# Reading a Binder Interface on a Knr4/Smi1-like Domain

## The two sequences

Target, a Knr4/Smi1-like domain-containing protein from Dysgonomonas: MKNNQVVFNGIHDGKMTLPKDFAVLFPKMTRLLDKAYKVEFTLNGNQRFRQYIWTLNGGSTIGWLCKLEHCVPQGRNIIPEHILLSQNMGGIVEYWLEDNTMEAESFIDANQFTFSLVDSTVGIGGWEQNYADECKLQGIEPMDTSDFLTFALEANGNTTFYNHKTKEVFVYLHDDYSPFEITPHKGHPLCTIYQYDKAPTFVDFVETLAGQWLQVIESKN

Starting binder, a 67-residue minibinder: MSEFLREFLEEIRDKTDTPEDRVKIAEDFLTKSGKVFTESQIHKLFLDLIAAKNYEDVKEILIKAYN

The two are predicted to dock like this:
Amino acid sequence: MKNNQVVFNGIHDGKMTLPKDFAVLFPKMTRLLDKAYKVEFTLNGNQRFRQYIWTLNGGSTIGWLCKLEHCVPQGRNIIPEHILLSQNMGGIVEYWLEDNTMEAESFIDANQFTFSLVDSTVGIGGWEQNYADECKLQGIEPMDTSDFLTFALEANGNTTFYNHKTKEVFVYLHDDYSPFEITPHKGHPLCTIYQYDKAPTFVDFVETLAGQWLQVIESKN
Amino acid sequence: MSEFLREFLEEIRDKTDTPEDRVKIAEDFLTKSGKVFTESQIHKLFLDLIAAKNYEDVKEILIKAYN
């Protein structure tokens, strides 16, 4: 018996109505999402997905496949901004960029997921022991990783997370590489916790991501 | 090539130009092919079809998905 096979329940109207507080909090994301051709489908009667499709000037497409999540997981300190984002936009589980042989630089490049509530976990995404060990080697007091929520995972294992009390965003860069401007957090060991210079909070991260995709859509092909 | 796939490909030959067309193709294939797919296969089918540039791309995608 093939337990991972699913029932496809068809295509549904992709019309999206964003609440007013979404547009106030995320003006760039609102502009980006408003430009998309949107289609929804359902699997197994209750797993909802939305495709966001942007057509570029040459007729090629780029887009996101998002998981639409109704329920907020219990026992996690998920900030209200993240809940608002995920319940209205969804969590990004697939994407594509057409445009030449290289993908445009964006925060979701090579991500297994971004923002999905069910996939978001307490901590720094499995790096807790490595982080503690590196801090011990350098005589640095580690932060309490229970204060964090991981909301994105790269294929190479790098993770992105926020402190639920401050809403500051951090990234674990185990290989000390990012295509974006980064700074090690407050003298922390290299190859551990960094901050994005241009996206210090969760709202900044979301709006920067929207800007990255708006730049592709609004540029000449 | 199966009789279904041959007939399906002929039916869609001149209906592949827009992302709306290709979304419709994905829906029709998933509902009419008689095959059962995983979630991952359905995601890939939609992504590949929406990103396709022409009929030959669409044809190659559907042959691979059907087999």

## The site

The binder sits on neighbouring strands of the target. Most of the surface is hydrophobic: I11, Y37, V39, F41, L43, F49, I53, I62, L65 and W96. T61, Q51 and E94 add polar groups, and a loop from N4 to F8 lies at one edge. The binder meets this surface with helix 2, helix 3 and the loop joining them.

Every structure and every outcome here is computed from predicted complexes, not measured at the bench. Each trial alters the current lead, meaning the best design so far.

## Both helices and the loop between them

Trial 1. Is E27L/F46S something I'd regret ordering, binding-wise? On helix 2 of the binder, E27 packs on the target's F8 and I11, and its side chain hydrogen-bonds to the backbone of I11. On helix 3, F46 packs on F8, I11 and F41.

Result: Probably; predicted binding gets much worse, and the starting design remains the current lead. The model no longer places either new residue with confidence. A likely reason is that leucine cannot make E27's hydrogen bond and serine is too small and polar to replace an aromatic ring, though the pair cannot be separated.

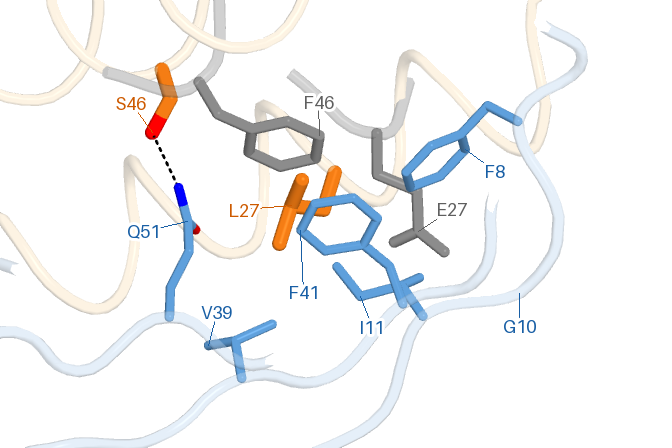
Close-up of E27L/F46S near target residues F8, I11 and F41, with old side chains gray, new ones orange and the target's residues blue. Here and below, any dashes link polar atoms that lie close in one sampled model; only those that persist from model to model count as bonds in the text.

Trial 2. Is F37L/T38Y a neutral change as far as binding goes? Both residues lie in the loop. F37 pairs with the target's V6, backbone to backbone, and T38 packs on N4 and Q5.

Result: No, it's predicted to be detrimental, and the current lead stands. L37 only grazes V6, without the backbone pairing, and Y38 keeps N4 but loses Q5. The weaker hold on the target's loop probably contributes; the contacts don't show which mutation loosens it.

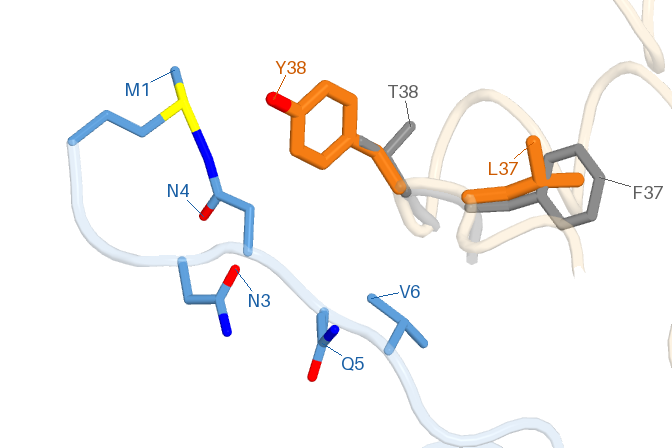
Close-up of T38Y and F37L beside target residues N4, Q5 and V6.

Trial 3. Does E39K/I42L leave the binding affinity of the binder intact? Both positions are on helix 3. E39 packs on the target's L43 and F49, while I42 packs on F8 and F41.

Result: No, predicted affinity actually increases, and E39K/I42L becomes the current lead. K39 keeps L43 and F49 and adds L65. L42 now packs on L43 instead of its former partners. Elsewhere, I50 gains T61 and F46 loses F8. Lysine's long aliphatic stretch may suit this greasy patch better than glutamate's shorter, acidic chain, but the two mutations arrive together.

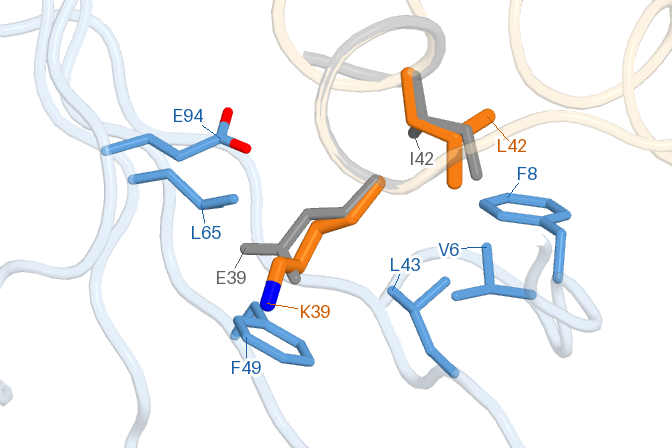
Close-up of E39K/I42L near target residues L43, F49 and L65, with the old binder laid onto the new pose.

Trial 4. I would like to ask, if you don't mind, whether P19A/L30R is bad news for the binding of the binder. Both residues belong to helix 2: P19 packs on the target's Y37, and L30 packs on F8.

Result: Yes, it's bad news, with a large predicted loss; the current lead is unchanged. Neither A19 nor R30 gets a reliable position in the model. Putting a positive charge where leucine met the F8 ring is a plausible cause, but P19A may share the blame.

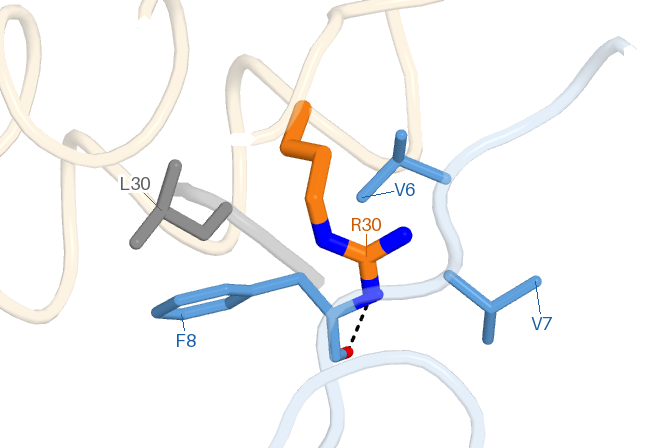
Close-up of L30R beside target residues V6, V7 and F8.

Trial 5. Is it true, as my colleague thinks, that the E20I/K39H variant of the binder binds the target more poorly than the current lead? I would value your opinion. E20, on helix 2, only just reaches the target's Y37. K39, on helix 3, packs on L43, F49 and L65.

Result: Yes, your colleague is right, as far as prediction goes, and by a wide margin. The lead keeps E20 and K39. The model loses its trusted placement of both new residues. Histidine is shorter and more polar along its length than lysine's carbon chain, which may cost some packing, but the contacts don't explain so large a drop.

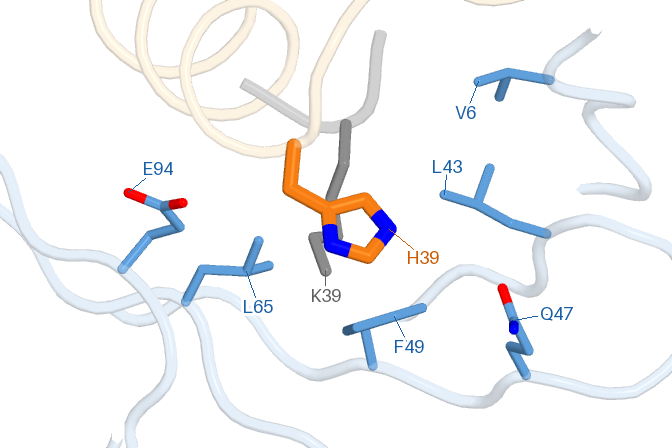
Close-up of K39H near target residues L43, F49 and L65.

## The middle of helix 3 and its neighbours

Trial 6. Is P19F/L47F something I'd regret ordering, binding-wise? P19 packs on the target's Y37. On helix 3, L47 packs on I53, T61, I62 and W96, and its backbone hydrogen-bonds to T61.

Result: Probably; predicted binding gets much worse, and the current lead holds. F19 still packs on Y37. F47 keeps W96 and picks up Q51, but loses I53, T61, I62 and the backbone hydrogen bond. E27 also loses its bond to I11, K39 loses L43 and L65, and V23 gains I11. The bulkier ring at 47 may fit poorly where leucine sat.

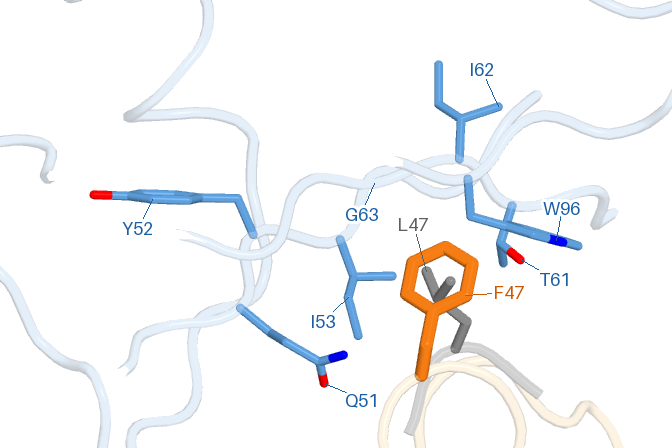
Close-up of L47F among target residues I53, T61, I62 and W96.

Trial 7. Is F37Y/F46A a neutral change as far as binding goes? F37 supplies the backbone pairing with the target's V6. F46 packs on I11, V39 and F41.

Result: No, it's predicted to be strongly detrimental, so neither mutation is kept. The variant has no dependable pose at either position. Alanine gives up nearly all of the aromatic surface that F46 offered, a likely part of the loss, although F37Y is not tested alone.

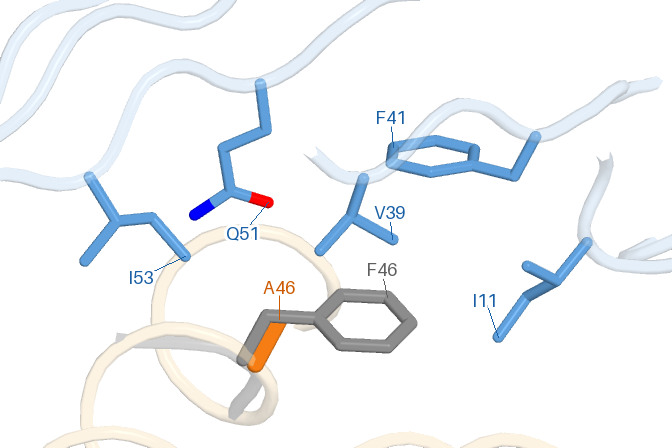
Close-up of F46A near target residues I11, V39 and F41, with the variant laid onto the earlier design's pose.

Trial 8. Does F37N/L47F leave the binding affinity of the binder intact? F37 pairs with V6 through its backbone, and L47 packs on I53, T61, I62 and W96, with a backbone hydrogen bond to T61.

Result: No, predicted affinity drops sharply, and the current lead stays. N37 keeps the pairing with V6 and touches Q5. F47 keeps all four packing partners and adds G63, yet its backbone bond to T61 is gone. H43 gains a hydrogen bond to Q51, while V23 loses V39, V36 loses Q5 and I50 loses T61. The larger ring may disturb the fit around it, but these contacts alone don't account for the size of the drop.

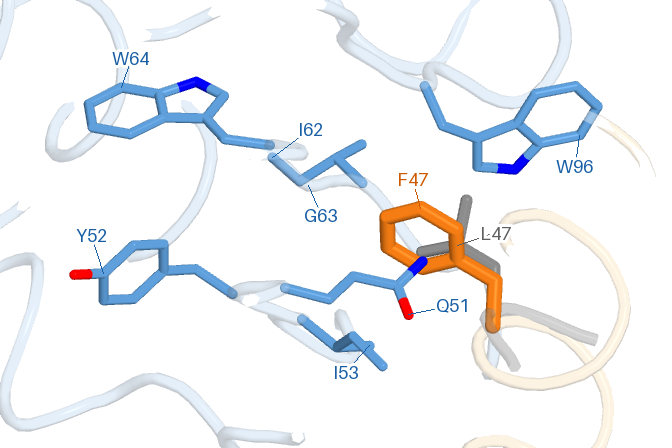
Close-up of L47F near target residues I53, I62, G63 and W96.

Trial 9. I would like to ask, if you don't mind, whether E27R/A51V is bad news for the binding of the binder. E27 packs on the target's F8 and I11 and hydrogen-bonds to the backbone of I11. A51, late in helix 3, packs on T61.

Result: Yes, it's bad news, and the predicted loss is large; E27 and A51 stay. R27 keeps I11 and the hydrogen bond but loses F8, and V51 still packs on T61. V23 trades Y37 and V39 for I11 and H12, F46 loses V39, and the binder's E20 comes near the target's D13, a like charge. That repulsion and the lost packing may both count against the variant.

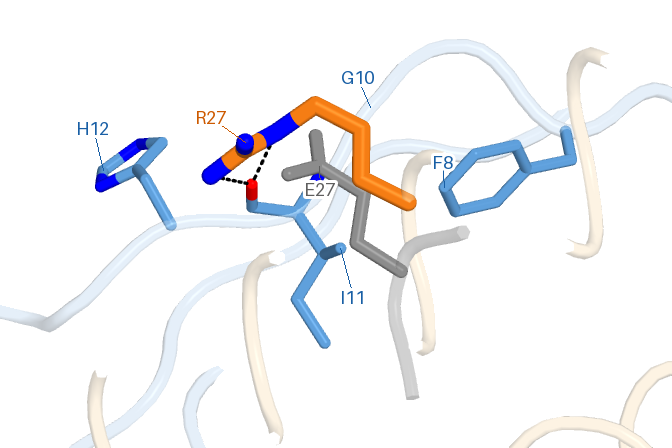
Close-up of E27R beside target residues F8, I11 and H12.

Trial 10. Is it true, as my colleague thinks, that the L47M/K53F variant of the binder binds the target more poorly than the current lead? I would value your opinion. L47 has its four packing partners and its backbone bond to T61; K53, in the loop after helix 3, just reaches the target's G58.

Result: Yes, your colleague is right according to the model, and the gap is large. The current lead goes forward as before. Neither M47 nor F53 is placed with confidence. Methionine is also hydrophobic and close to leucine in size, so the contacts leave this result unexplained.

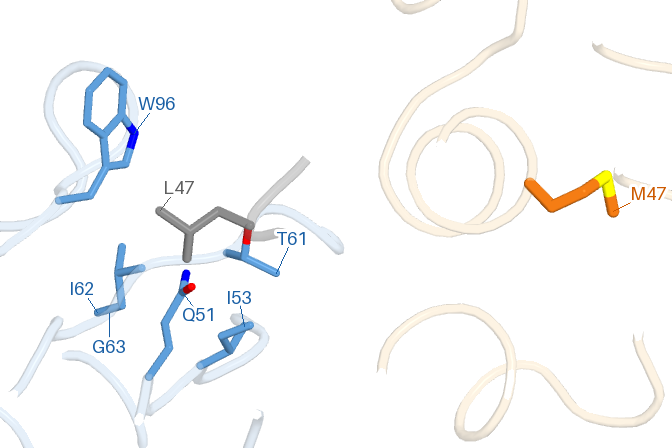
Close-up of L47M near target residues I53, T61, I62 and W96, with the variant laid onto the earlier design's pose.

Trial 11. Is F46W/L47Q something I'd regret ordering, binding-wise? F46 packs on I11, V39 and F41, and the adjacent L47 on I53, T61, I62 and W96.

Result: Probably; predicted binding gets much worse, and the lead retains F46 and L47. The modelled position of both new residues is unreliable. Glutamine brings a polar amide into a mostly hydrophobic pocket, and tryptophan is larger than phenylalanine; either could be the problem.

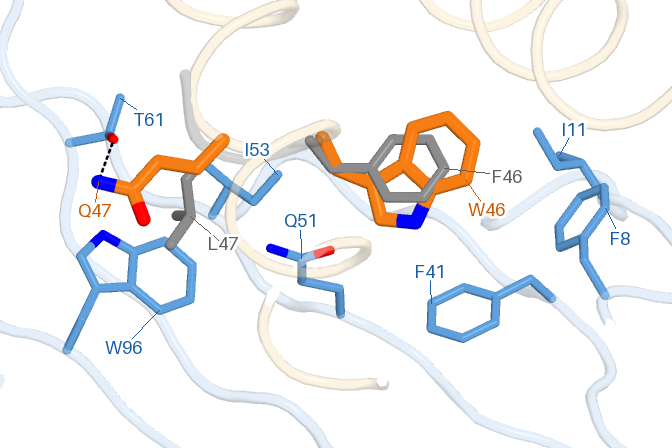
Close-up of F46W/L47Q among target residues I11, F41, I53, T61 and W96.

## From V23 across the face of helix 3

Trial 12. Is V23T/D48T a neutral change as far as binding goes? V23, on helix 2, packs on the target's Y37 and V39. D48, on helix 3, is at the margin of contact with T61.

Result: No, it's predicted to be detrimental, and the current lead stands. T23 forms a hydrogen bond to Y37 but no longer packs on Y37 or V39, and T48 has no lasting contact. L47 also stops packing on T61 and I62, and I50 loses T61. One hydrogen bond probably doesn't repay the lost hydrophobic packing.

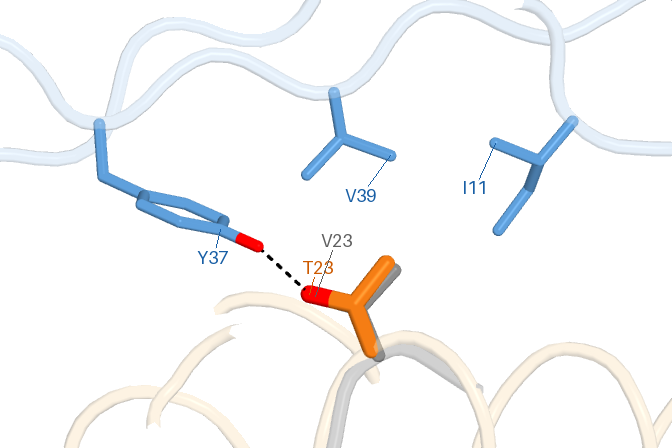
Close-up of V23T beside target residues I11, Y37 and V39.

Trial 13. Does H43Y/L47E leave the binding affinity of the binder intact? H43, on helix 3, packs on Q51, L65, E94, Y95 and W96, hydrogen-bonds to E94, and makes a backbone hydrogen bond to Q51. L47 keeps the contacts already described.

Result: No, predicted affinity drops, and neither mutation is adopted. Y43 retains everything but Y95. E47 packs only on I53 and loses the backbone bond to T61. V23 swaps V39 for I11, K44 loses W96 and I50 loses T61. A negative charge among hydrophobic residues at 47 is the likelier culprit, though the pair is not split.

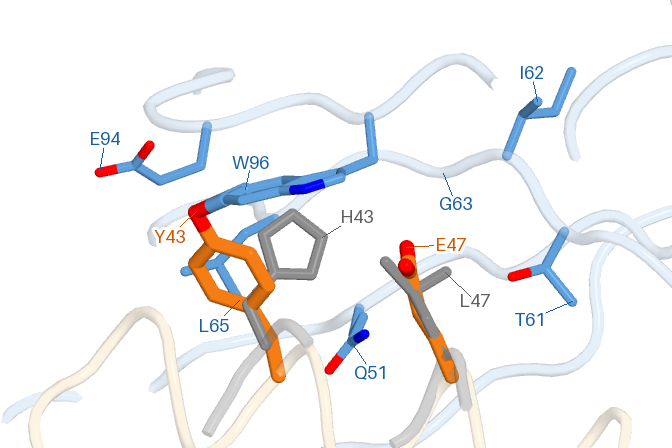
Close-up of H43Y/L47E near target residues Q51, T61, I62, E94 and W96.

Trial 14. I would like to ask, if you don't mind, whether F37Q/L42E is bad news for the binding of the binder. F37 provides the backbone pairing with V6, and L42 packs on the target's L43.

Result: Yes, it's bad news, with a large predicted loss, and the current lead is retained. No trustworthy pose emerges for Q37 or E42. A charged glutamate facing L43 is a reasonable suspect, with F37Q as a possible accomplice.

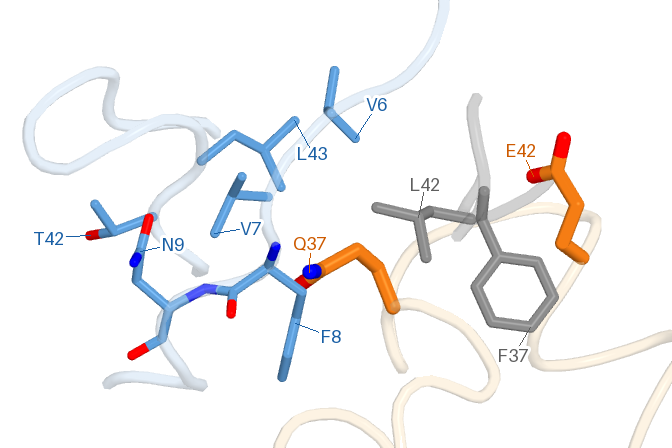
Close-up of L42E and F37Q near target residues V6 and L43, with the variant laid onto the earlier design's pose.

Trial 15. Is it true, as my colleague thinks, that the K39I/H43F variant of the binder binds the target more poorly than the current lead? I would value your opinion. K39 packs on L43, F49 and L65. H43 packs on Q51, L65, E94, Y95 and W96, with a hydrogen bond to E94 and a backbone one to Q51.

Result: No, it is predicted to bind more strongly, and K39I/H43F joins E39K/I42L's surviving I42L in the new current lead. I39 keeps all three partners. F43 gives up the bond to E94 but keeps the backbone bond and its packing, adding G63 and W64; V23 gains I11. More hydrophobic side chains probably suit this greasy, aromatic surface, though the two gains can't be divided.

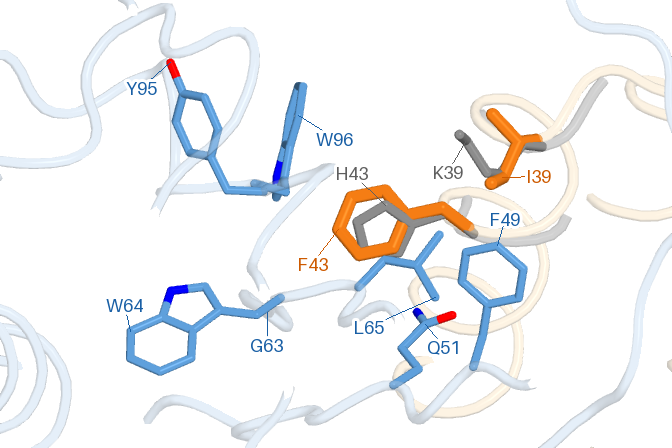
Close-up of H43F/K39I near target residues F49, W64, L65, Y95 and W96.

Trial 16. Is P19M/F43Y something I'd regret ordering, binding-wise? P19 packs on Y37, and F43 packs on Q51, G63, W64, L65, E94, Y95 and W96 while its backbone bonds to Q51.

Result: Probably; predicted binding gets worse, and the lead keeps P19 and F43. M19 still packs on Y37. Y43 keeps the backbone bond but packs only on L65 and Y95. V23 loses I11, and the binder's S40 loses a hydrogen bond to E94. Tyrosine's added hydroxyl may sit less comfortably here than a plain ring.

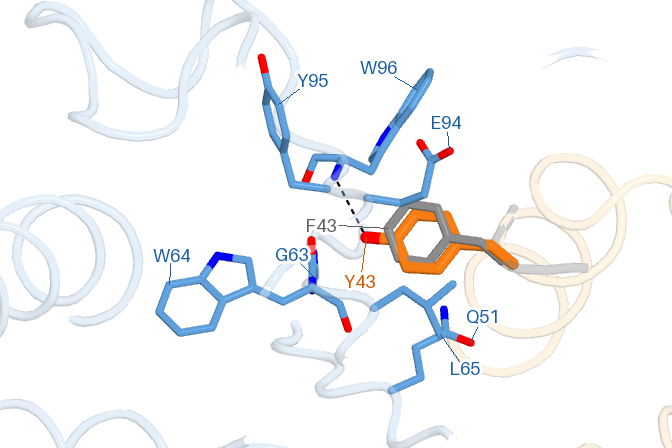
Close-up of F43Y among target residues Q51, W64, L65, Y95 and W96.

Trial 17. Is R13E/I50V a neutral change as far as binding goes? R13, on helix 1, has no steady contact with the target. I50, on helix 3, packs on Y37, I53 and T61.

Result: Yes, predicted to be neutral, so the current lead is kept. E13 remains free of the target, and V50 holds the same three partners. E20 gains Y37 and F46 gains F8, while V23 loses I11. Valine is slightly smaller than isoleucine but just as greasy, which fits the small effect.

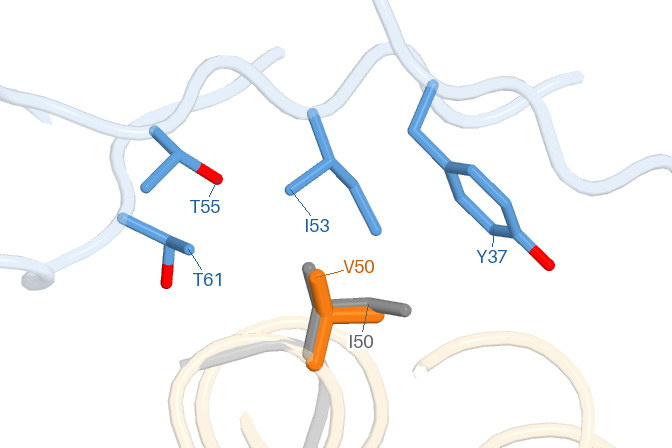
Close-up of I50V beside target residues Y37, I53 and T61.

## The best design

The best design overall is the one from trial 15. It differs from the start by E39I, I42L and H43F, and its predicted binding is far better.

Final binder: MSEFLREFLEEIRDKTDTPEDRVKIAEDFLTKSGKVFTISQLFKLFLDLIAAKNYEDVKEILIKAYN

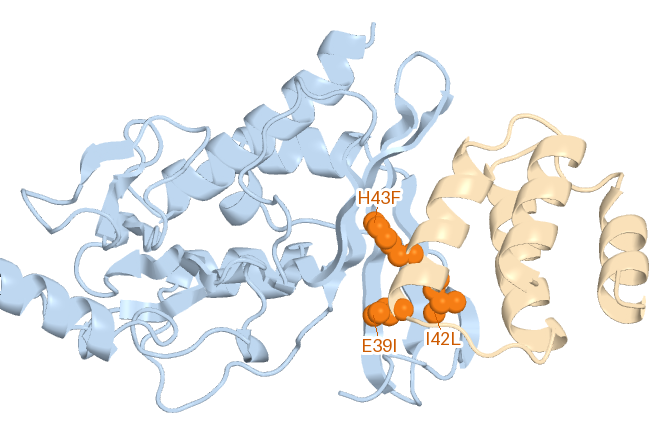
The whole final complex, with the target pale blue, the binder pale orange and the side chains that differ from the start shown as orange spheres.

## What this target wants from a binder

The predictions favor a hydrophobic face on helix 3. Position 39 does best with isoleucine against L43, F49 and L65, and position 42 with leucine against L43. Position 43 favors phenylalanine, which spreads over L65, Y95 and W96; tyrosine there appears only in losing pairs. F46 and L47 look least replaceable: every substitution tried at either one loses, though always with a partner mutation. Position 50 accepts isoleucine or valine.

On helix 2, V23 and L30 favor greasy side chains, while E27 is a useful exception, an acid that bonds to the backbone of I11. In the loop, the backbone pairing of residue 37 with V6 seems worth preserving, but no trial isolates its side chain.

What to avoid, on these predictions, is polar or charged groups where helix 3 meets the hydrophobic strands, and extra bulk at position 47. Because nearly every trial joins two mutations, these are leanings to test singly, not settled rules.